# Editing a minibinder against a DUF3024 protein

The target was a DUF3024 domain-containing protein from Paenibacillaceae.

Target sequence: MDTWTAKRLEALLRGYISEKIPPSMRTAVRIVYRLEADRVTLTEERPESPREGWTGKDLAQFRLERGAWSVYAKQGEGPEEWVAARSIEPRMDFEDQLEQFELDREGLFWK

Starting binder: DMRLLYYFVRKLREVLEKWGGEFSPEAMKKFRELEEAIRSGDNERVEKKFEEFAEIFDREMEEILREAERENQ

Predicted complex (target, then binder):
Amino acid sequence: MDTWTAKRLEALLRGYISEKIPPSMRTAVRIVYRLEADRVTLTEERPESPREGWTGKDLAQFRLERGAWSVYAKQGEGPEEWVAARSIEPRMDFEDQLEQFELDREGLFWK
Amino acid sequence: DMRLLYYFVRKLREVLEKWGGEFSPEAMKKFRELEEAIRSGDNERVEKKFEEFAEIFDREMEEILREAERENQ
Repeated sequence: MDTWTAKRLEALLRGYISEKIPPSMRTAVRIVYRLEADRVTLTEERPESPREGWTGKDLAQFRLERGAWSVYAKQGEGPEEWVAARSIEPRMDFEDQLEQFELDREGLFWK
Repeated sequence: DMRLLYYFVRKLREVLEKWGGEFSPEAMKKFRELEEAIRSGDNERVEKKFEEFAEIFDREMEEILREAERENQ
């Protein structure tokens, strides 16, 4: 994706995460993002211990496919296995897909 | 939204199960009060107890993390 689009998505993601994760929870759970050329990956980070840093668990991946965002959930604990979220149709508007991620009608993300 | 609040309670519980010994008796008492509120089914009470516990949890975690950073210097 181009630089302007990437910068806009970063602003959206930072704002979304800031709104949904209360400040008082910042030391128990983090939602972090990684932008790539054709995808955004959301990862839940949890403290490994107060003294040893954090471990990550992938939650969702938004893939830009033919001009639309498809939403994938991480399946199982095995290698990088992603399954399309069946209740979420691909859409051009990333904010629509972020809203569907929050609603989580299938219970795939906020476990 | 109670669903997201319960997600946070699960995350807090997981930390306490691993490192509860690092937290004060006061923090542990507040967490038990939160769990009692959840069992009561009173959403307003749950929200209040969640905020009270989350505040003390955040304060104590900050101190623990700060001490860990000093030890690594």

All structures here were computed, so every effect on binding is a prediction rather than a measurement.

## Helix 1 and the target's E44

The first variant, with binder edits Y7F+R10K, scored below the starting design, which remained the parent. F7 still lay against target W110 and K111, but without a hydroxyl it could not hydrogen bond to target E44. K10 rested on target K111 and lacked arginine's hydrogen bond to the W110 backbone. Either missing bond may have mattered.

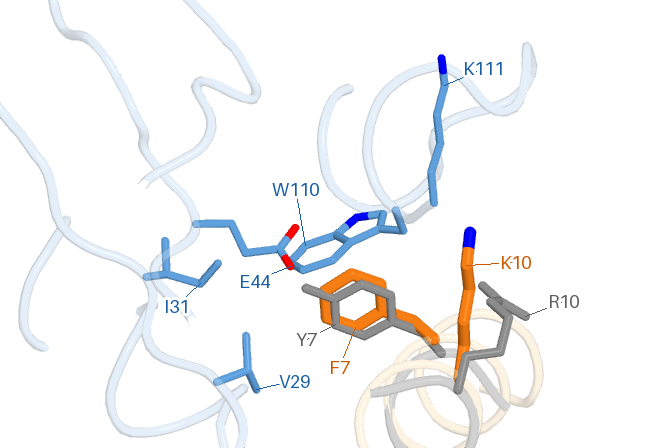
Y7F+R10K, with old side chains in gray, new ones in orange, and target residues including E44, W110 and K111 in blue. Throughout, dashed lines are the polar contacts of just the one model drawn; the discussion ignores those that don't recur across predictions.

K11R+D58H scored above the parent and replaced it. Binder R11 kept lysine's salt bridge to target E44 and its contacts with V29 and R46. On helix 3, H58 traded a salt bridge with target R26 for packing and a hydrogen bond at T27. Arginine's broader charged group or histidine's fit against threonine could explain the gain.

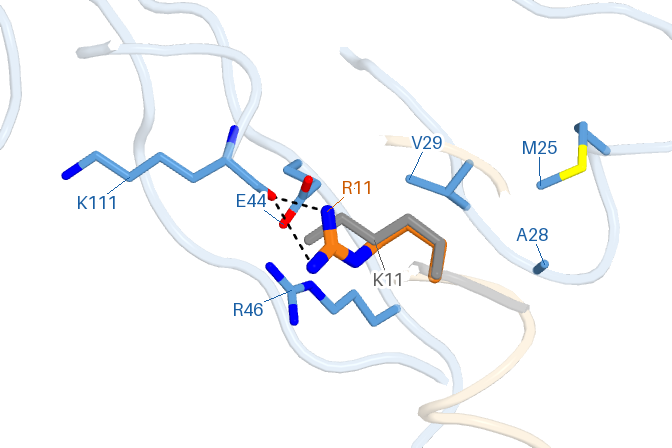
K11R among target V29, E44, R46 and K111.

With Y7R+E62I, the model made binding far less likely. Binder R7 touched target W110 but lost E44 and K111, while position 62 only grazed target T27 before and after. Binder L4, R11 and V15 also lost packing, suggesting that the aromatic ring had helped seat helix 1.

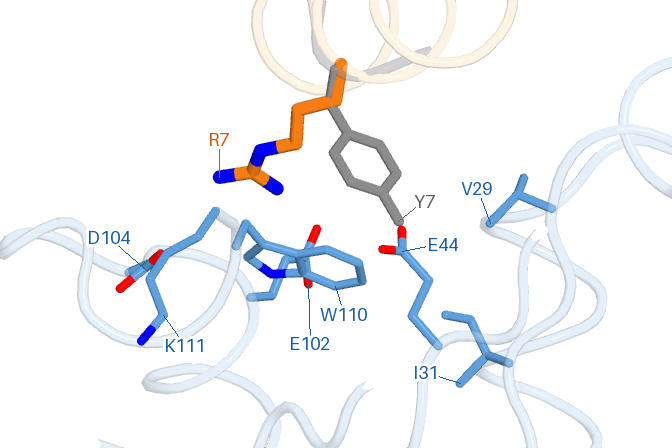
Y7R near target E44, W110 and K111.

## Helix 3 and the loop around target P50

M61Q+L65W scored far below the parent. Binder M61 had spanned target T27 and P47, whereas the more polar Q61 sat against P47 and P50. The bulky W65 reached target E52, where leucine had only brushed T27 and P50. Helix 1 lost contacts too, so the pair may have disturbed how both helices sat.

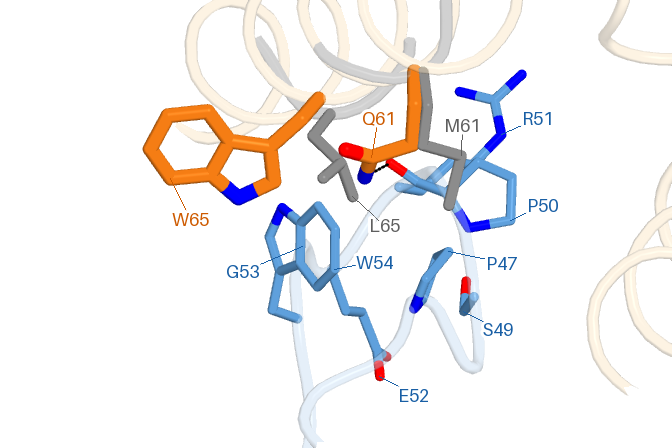
M61Q+L65W near target P47, P50 and E52, with the old binder laid onto the new pose.

## Helix 1 between target I21 and W110

Y7R+R11H was much less likely to bind, by the model. Binder R7 took over the salt bridge to target E44 but came close to the positive target residues R46 and K57. The shorter H11 gave up target E44 and V29 and bonded to the P47 backbone. The binder shifted, plausibly through both charge repulsion and lost reach.

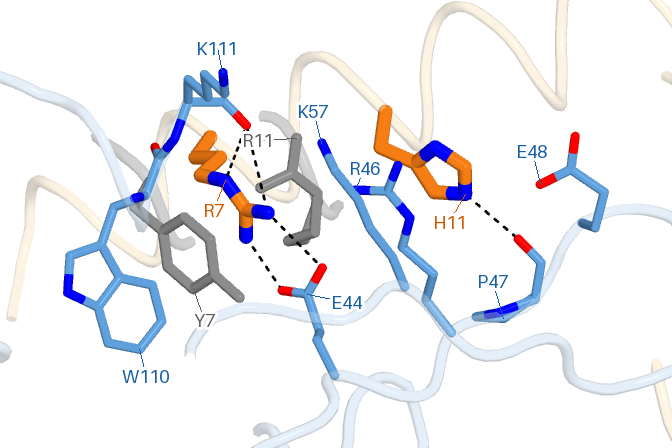
Y7R+R11H with target E44, R46, P47 and K57.

F8P+R10Y scored far below the parent. Binder F8 had nestled among target I21, P22, M25 and V29, of which proline touched only P22. Proline also tends to disrupt helices. Y10 lost arginine's hydrogen bond to the target W110 backbone, so both edits could have contributed.

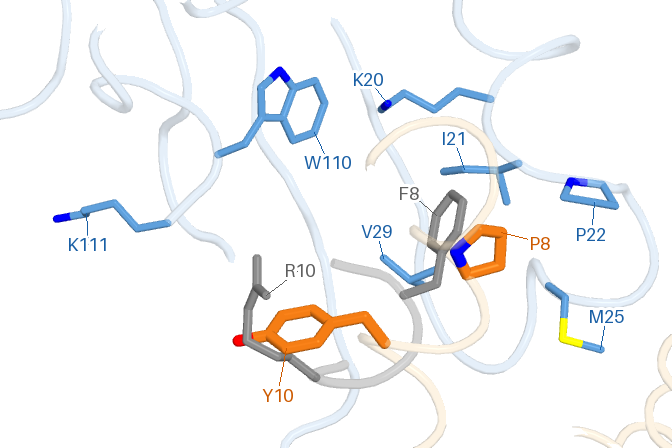
F8P+R10Y with target I21, P22, M25, V29 and W110.

For F8L+R11Q, modelled binding was far less likely than for the parent. Leucine suits a helix, yet binder L8 kept only target V29 from the ring's hydrophobic patch. Neutral Q11 hydrogen bonded to target R46 but lost the E44 salt bridge. An underfilled patch and a missing charge pair were both plausible costs.

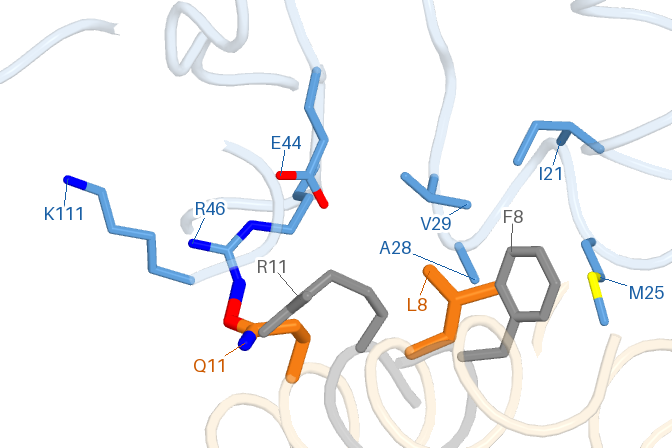
F8L+R11Q beside target I21, M25, V29, E44 and R46.

L4I+Y7F scored about level with the parent and was not kept. Binder I4 met target W110 as leucine had, and F7 preserved tyrosine's packing without the hydrogen bond to target E44. The hydroxyl thus looked dispensable here. That cast suspicion on R10K in the first variant, although the parent had changed since.

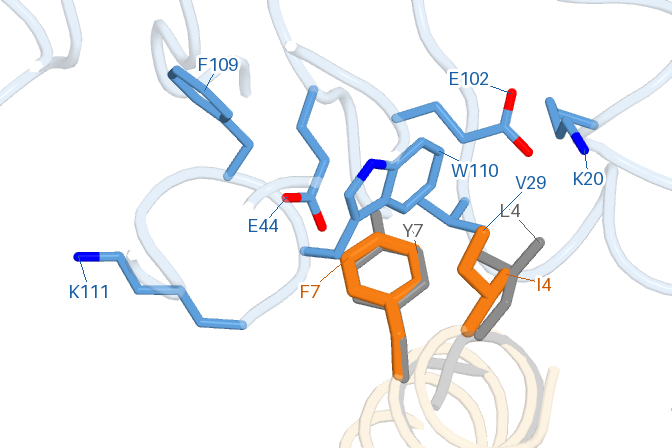
L4I+Y7F near target E44, W110 and K111.

## The target's T27 and E48 loops

W19M+F57Q was more likely to bind, by the model, and became the parent. Binder M19 kept tryptophan's packing on target P47, S49 and P50 but let go of E48, against which binder K18 now settled. Q57 only skimmed the target, where phenylalanine had rested on A28. A flexible methionine may have suited the loop, but the contacts did not clearly explain the gain.

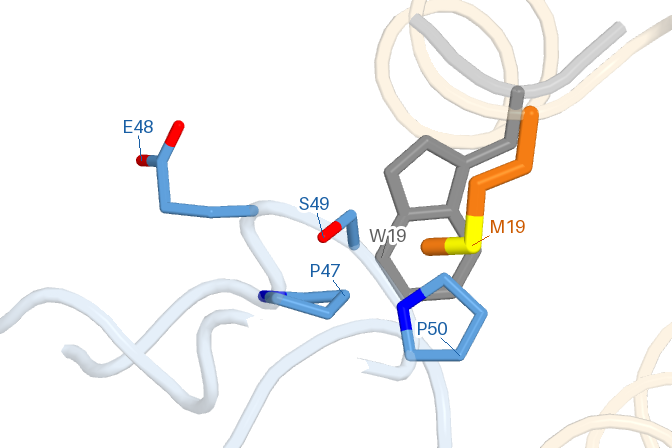
W19M along target P47, E48, S49 and P50.

D1S+E62L left the score essentially unchanged, and the parent stayed. Binder position 1 had no lasting target contact with either side chain. L62 added packing on target T27 to no evident benefit. This tolerance of a hydrophobic residue hinted that Y7R had been the costlier half of Y7R+E62I.

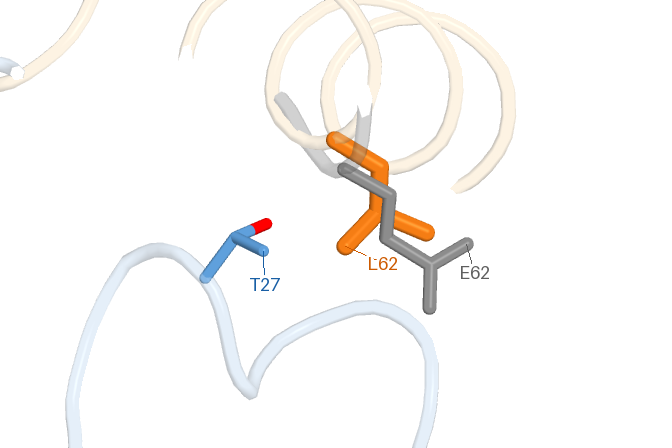
E62L beside target T27.

M61W+E71R scored far below the parent. The variant could not be placed reliably on the target, so its contacts were unknown. In the parent, binder M61 lay against target T27 and P47, and binder E71 paired with target R51. Tryptophan may have crowded the first site, and arginine would be expected to repel R51.

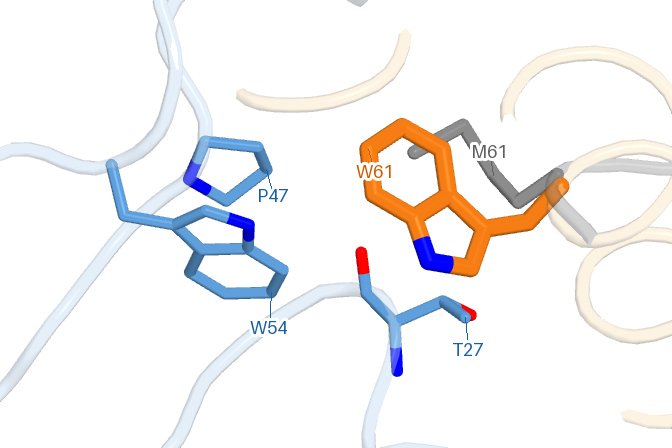
M61W near target T27, P47 and W54, with the variant laid onto the parent's pose.

By the model, V15N+H58D was much less likely to bind. Binder N15 replaced valine's nonpolar contact with target A28 by hydrogen bonds to its backbone and to target R46. D58 bonded to the target backbone from R26 to A28, where histidine had bonded to T27. Meanwhile binder F8, R10 and R11 each lost contacts. The new bonds apparently did not repay that loss or the cost of stripping water from polar groups.

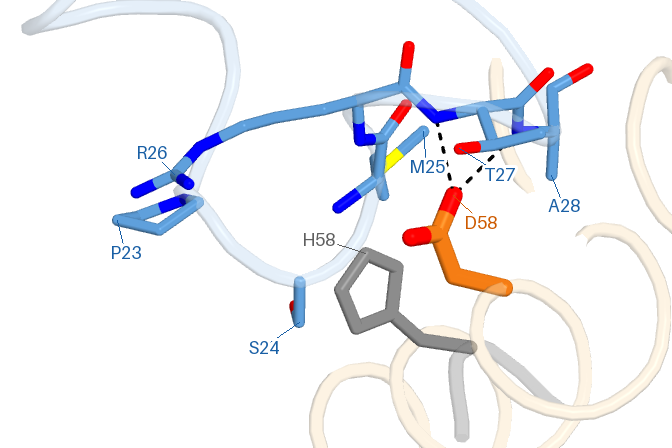
H58D beside target S24, M25, R26, T27 and A28.

## The binder's outer surface and the interface rim

E17R+R45K scored about the same as the parent and was set aside. Neither binder position steadily touched the target before or after, which probably explained why even a charge reversal made little difference.

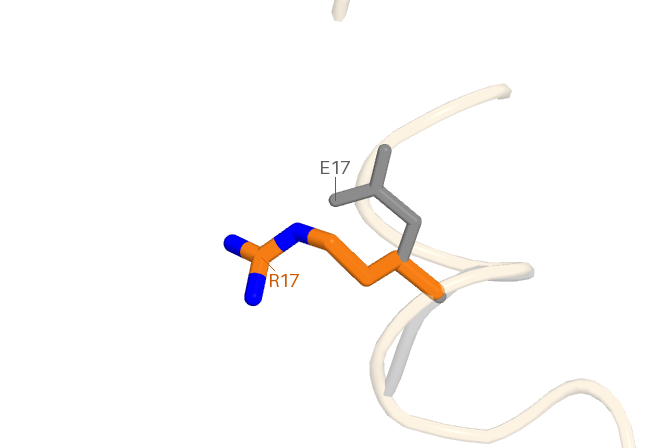
E17R, with no target residue close enough to be drawn.

K18R+F50Y was about as likely to bind, by the model, so the parent was retained. Binder R18 kept the hydrogen bond to the target P47 backbone, but lost the E48 salt bridge and approached positive R46. Y50 leaned on target M25 as phenylalanine had. Both sites seemed to tolerate similar side chains.

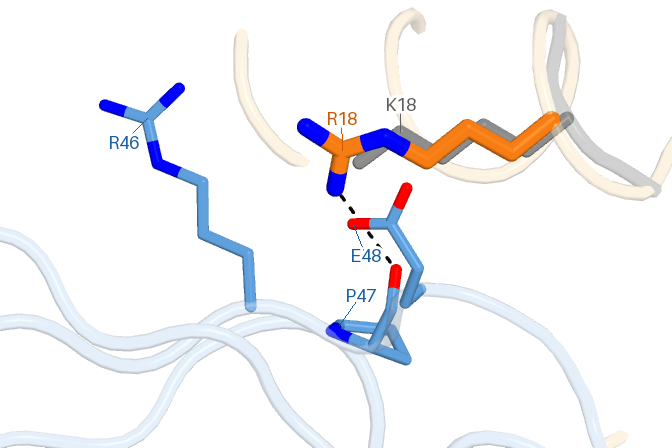
K18R near target R46, P47 and E48.

## Packing at target M25 and P50

F8I+E71D scored far below the parent. Binder I8 touched only target I21, leaving P22, M25 and V29, and binder R11 and V15 lost packing too. Since D71 preserved the salt bridge to target R51, the missing ring was the likelier cause, though it was not tested alone.

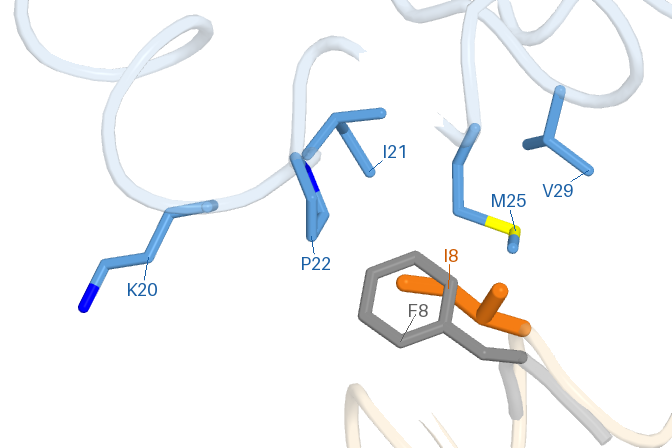
F8I among target I21, P22, M25 and V29.

M19Q+L65F made binding far less likely in the model. Binder Q19 only grazed the loop where methionine had covered target P47, S49 and P50. F65 lost leucine's contact with target P50 and found no steady replacement. These prolines appeared to prefer nonpolar partners of a fitting shape.

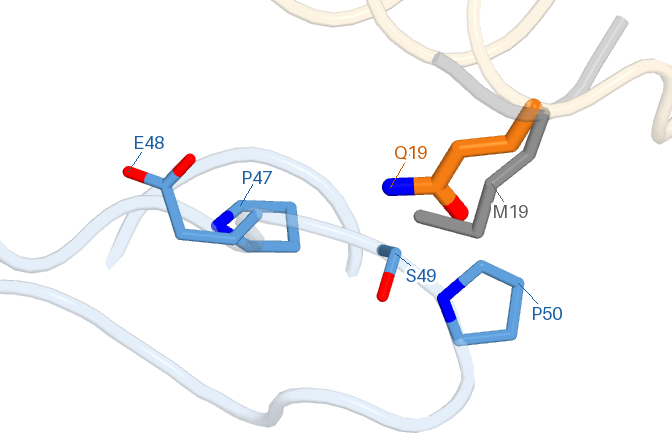
M19Q beside target P47, E48, S49 and P50.

## The whole interface

The best design carried K11R+D58H and W19M+F57Q. It scored far above the start, and its interface was predicted with confidence.

Final binder: DMRLLYYFVRRLREVLEKMGGEFSPEAMKKFRELEEAIRSGDNERVEKKFEEFAEIQHREMEEILREAERENQ

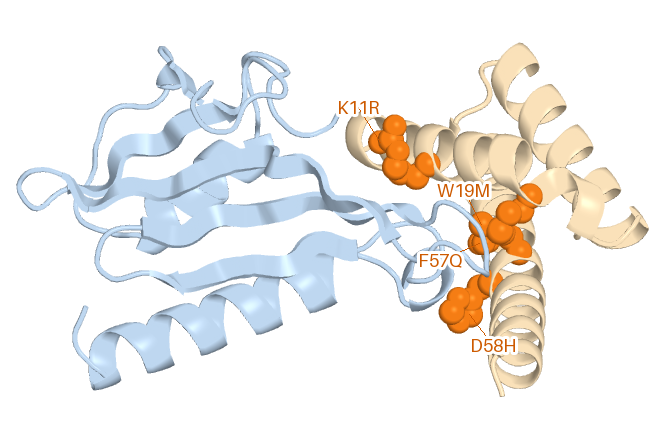
The final complex, with the target in pale blue, the binder in pale orange and side chains that differ from the start as orange spheres.

The predictions favored a binder anchored by helix 1. They pointed to phenylalanine at position 8 over target I21, P22, M25 and V29, an aromatic ring at 7 against target W110 and K111, and a long positive side chain at 11 reaching target E44. Alongside these, the best design kept R10 bonded to the target's C-terminal backbone and a small hydrophobic V15 on target A28.

At the target's loops, the favored arrangement had binder H58 against target T27, nonpolar binder M19, M61 and L65 around target P47 and P50, and an acidic residue at 71 facing target R51. Because edits came in pairs, these individual preferences remain inferences.

The predictions argued against smaller residues at binder position 8, arginine at 7, loss of charge at 11, polar replacements at 15, 19 or 61, and bulky aromatics at 61 or 65. They generally favored preserving nonpolar packing over exchanging it for extra hydrogen bonds.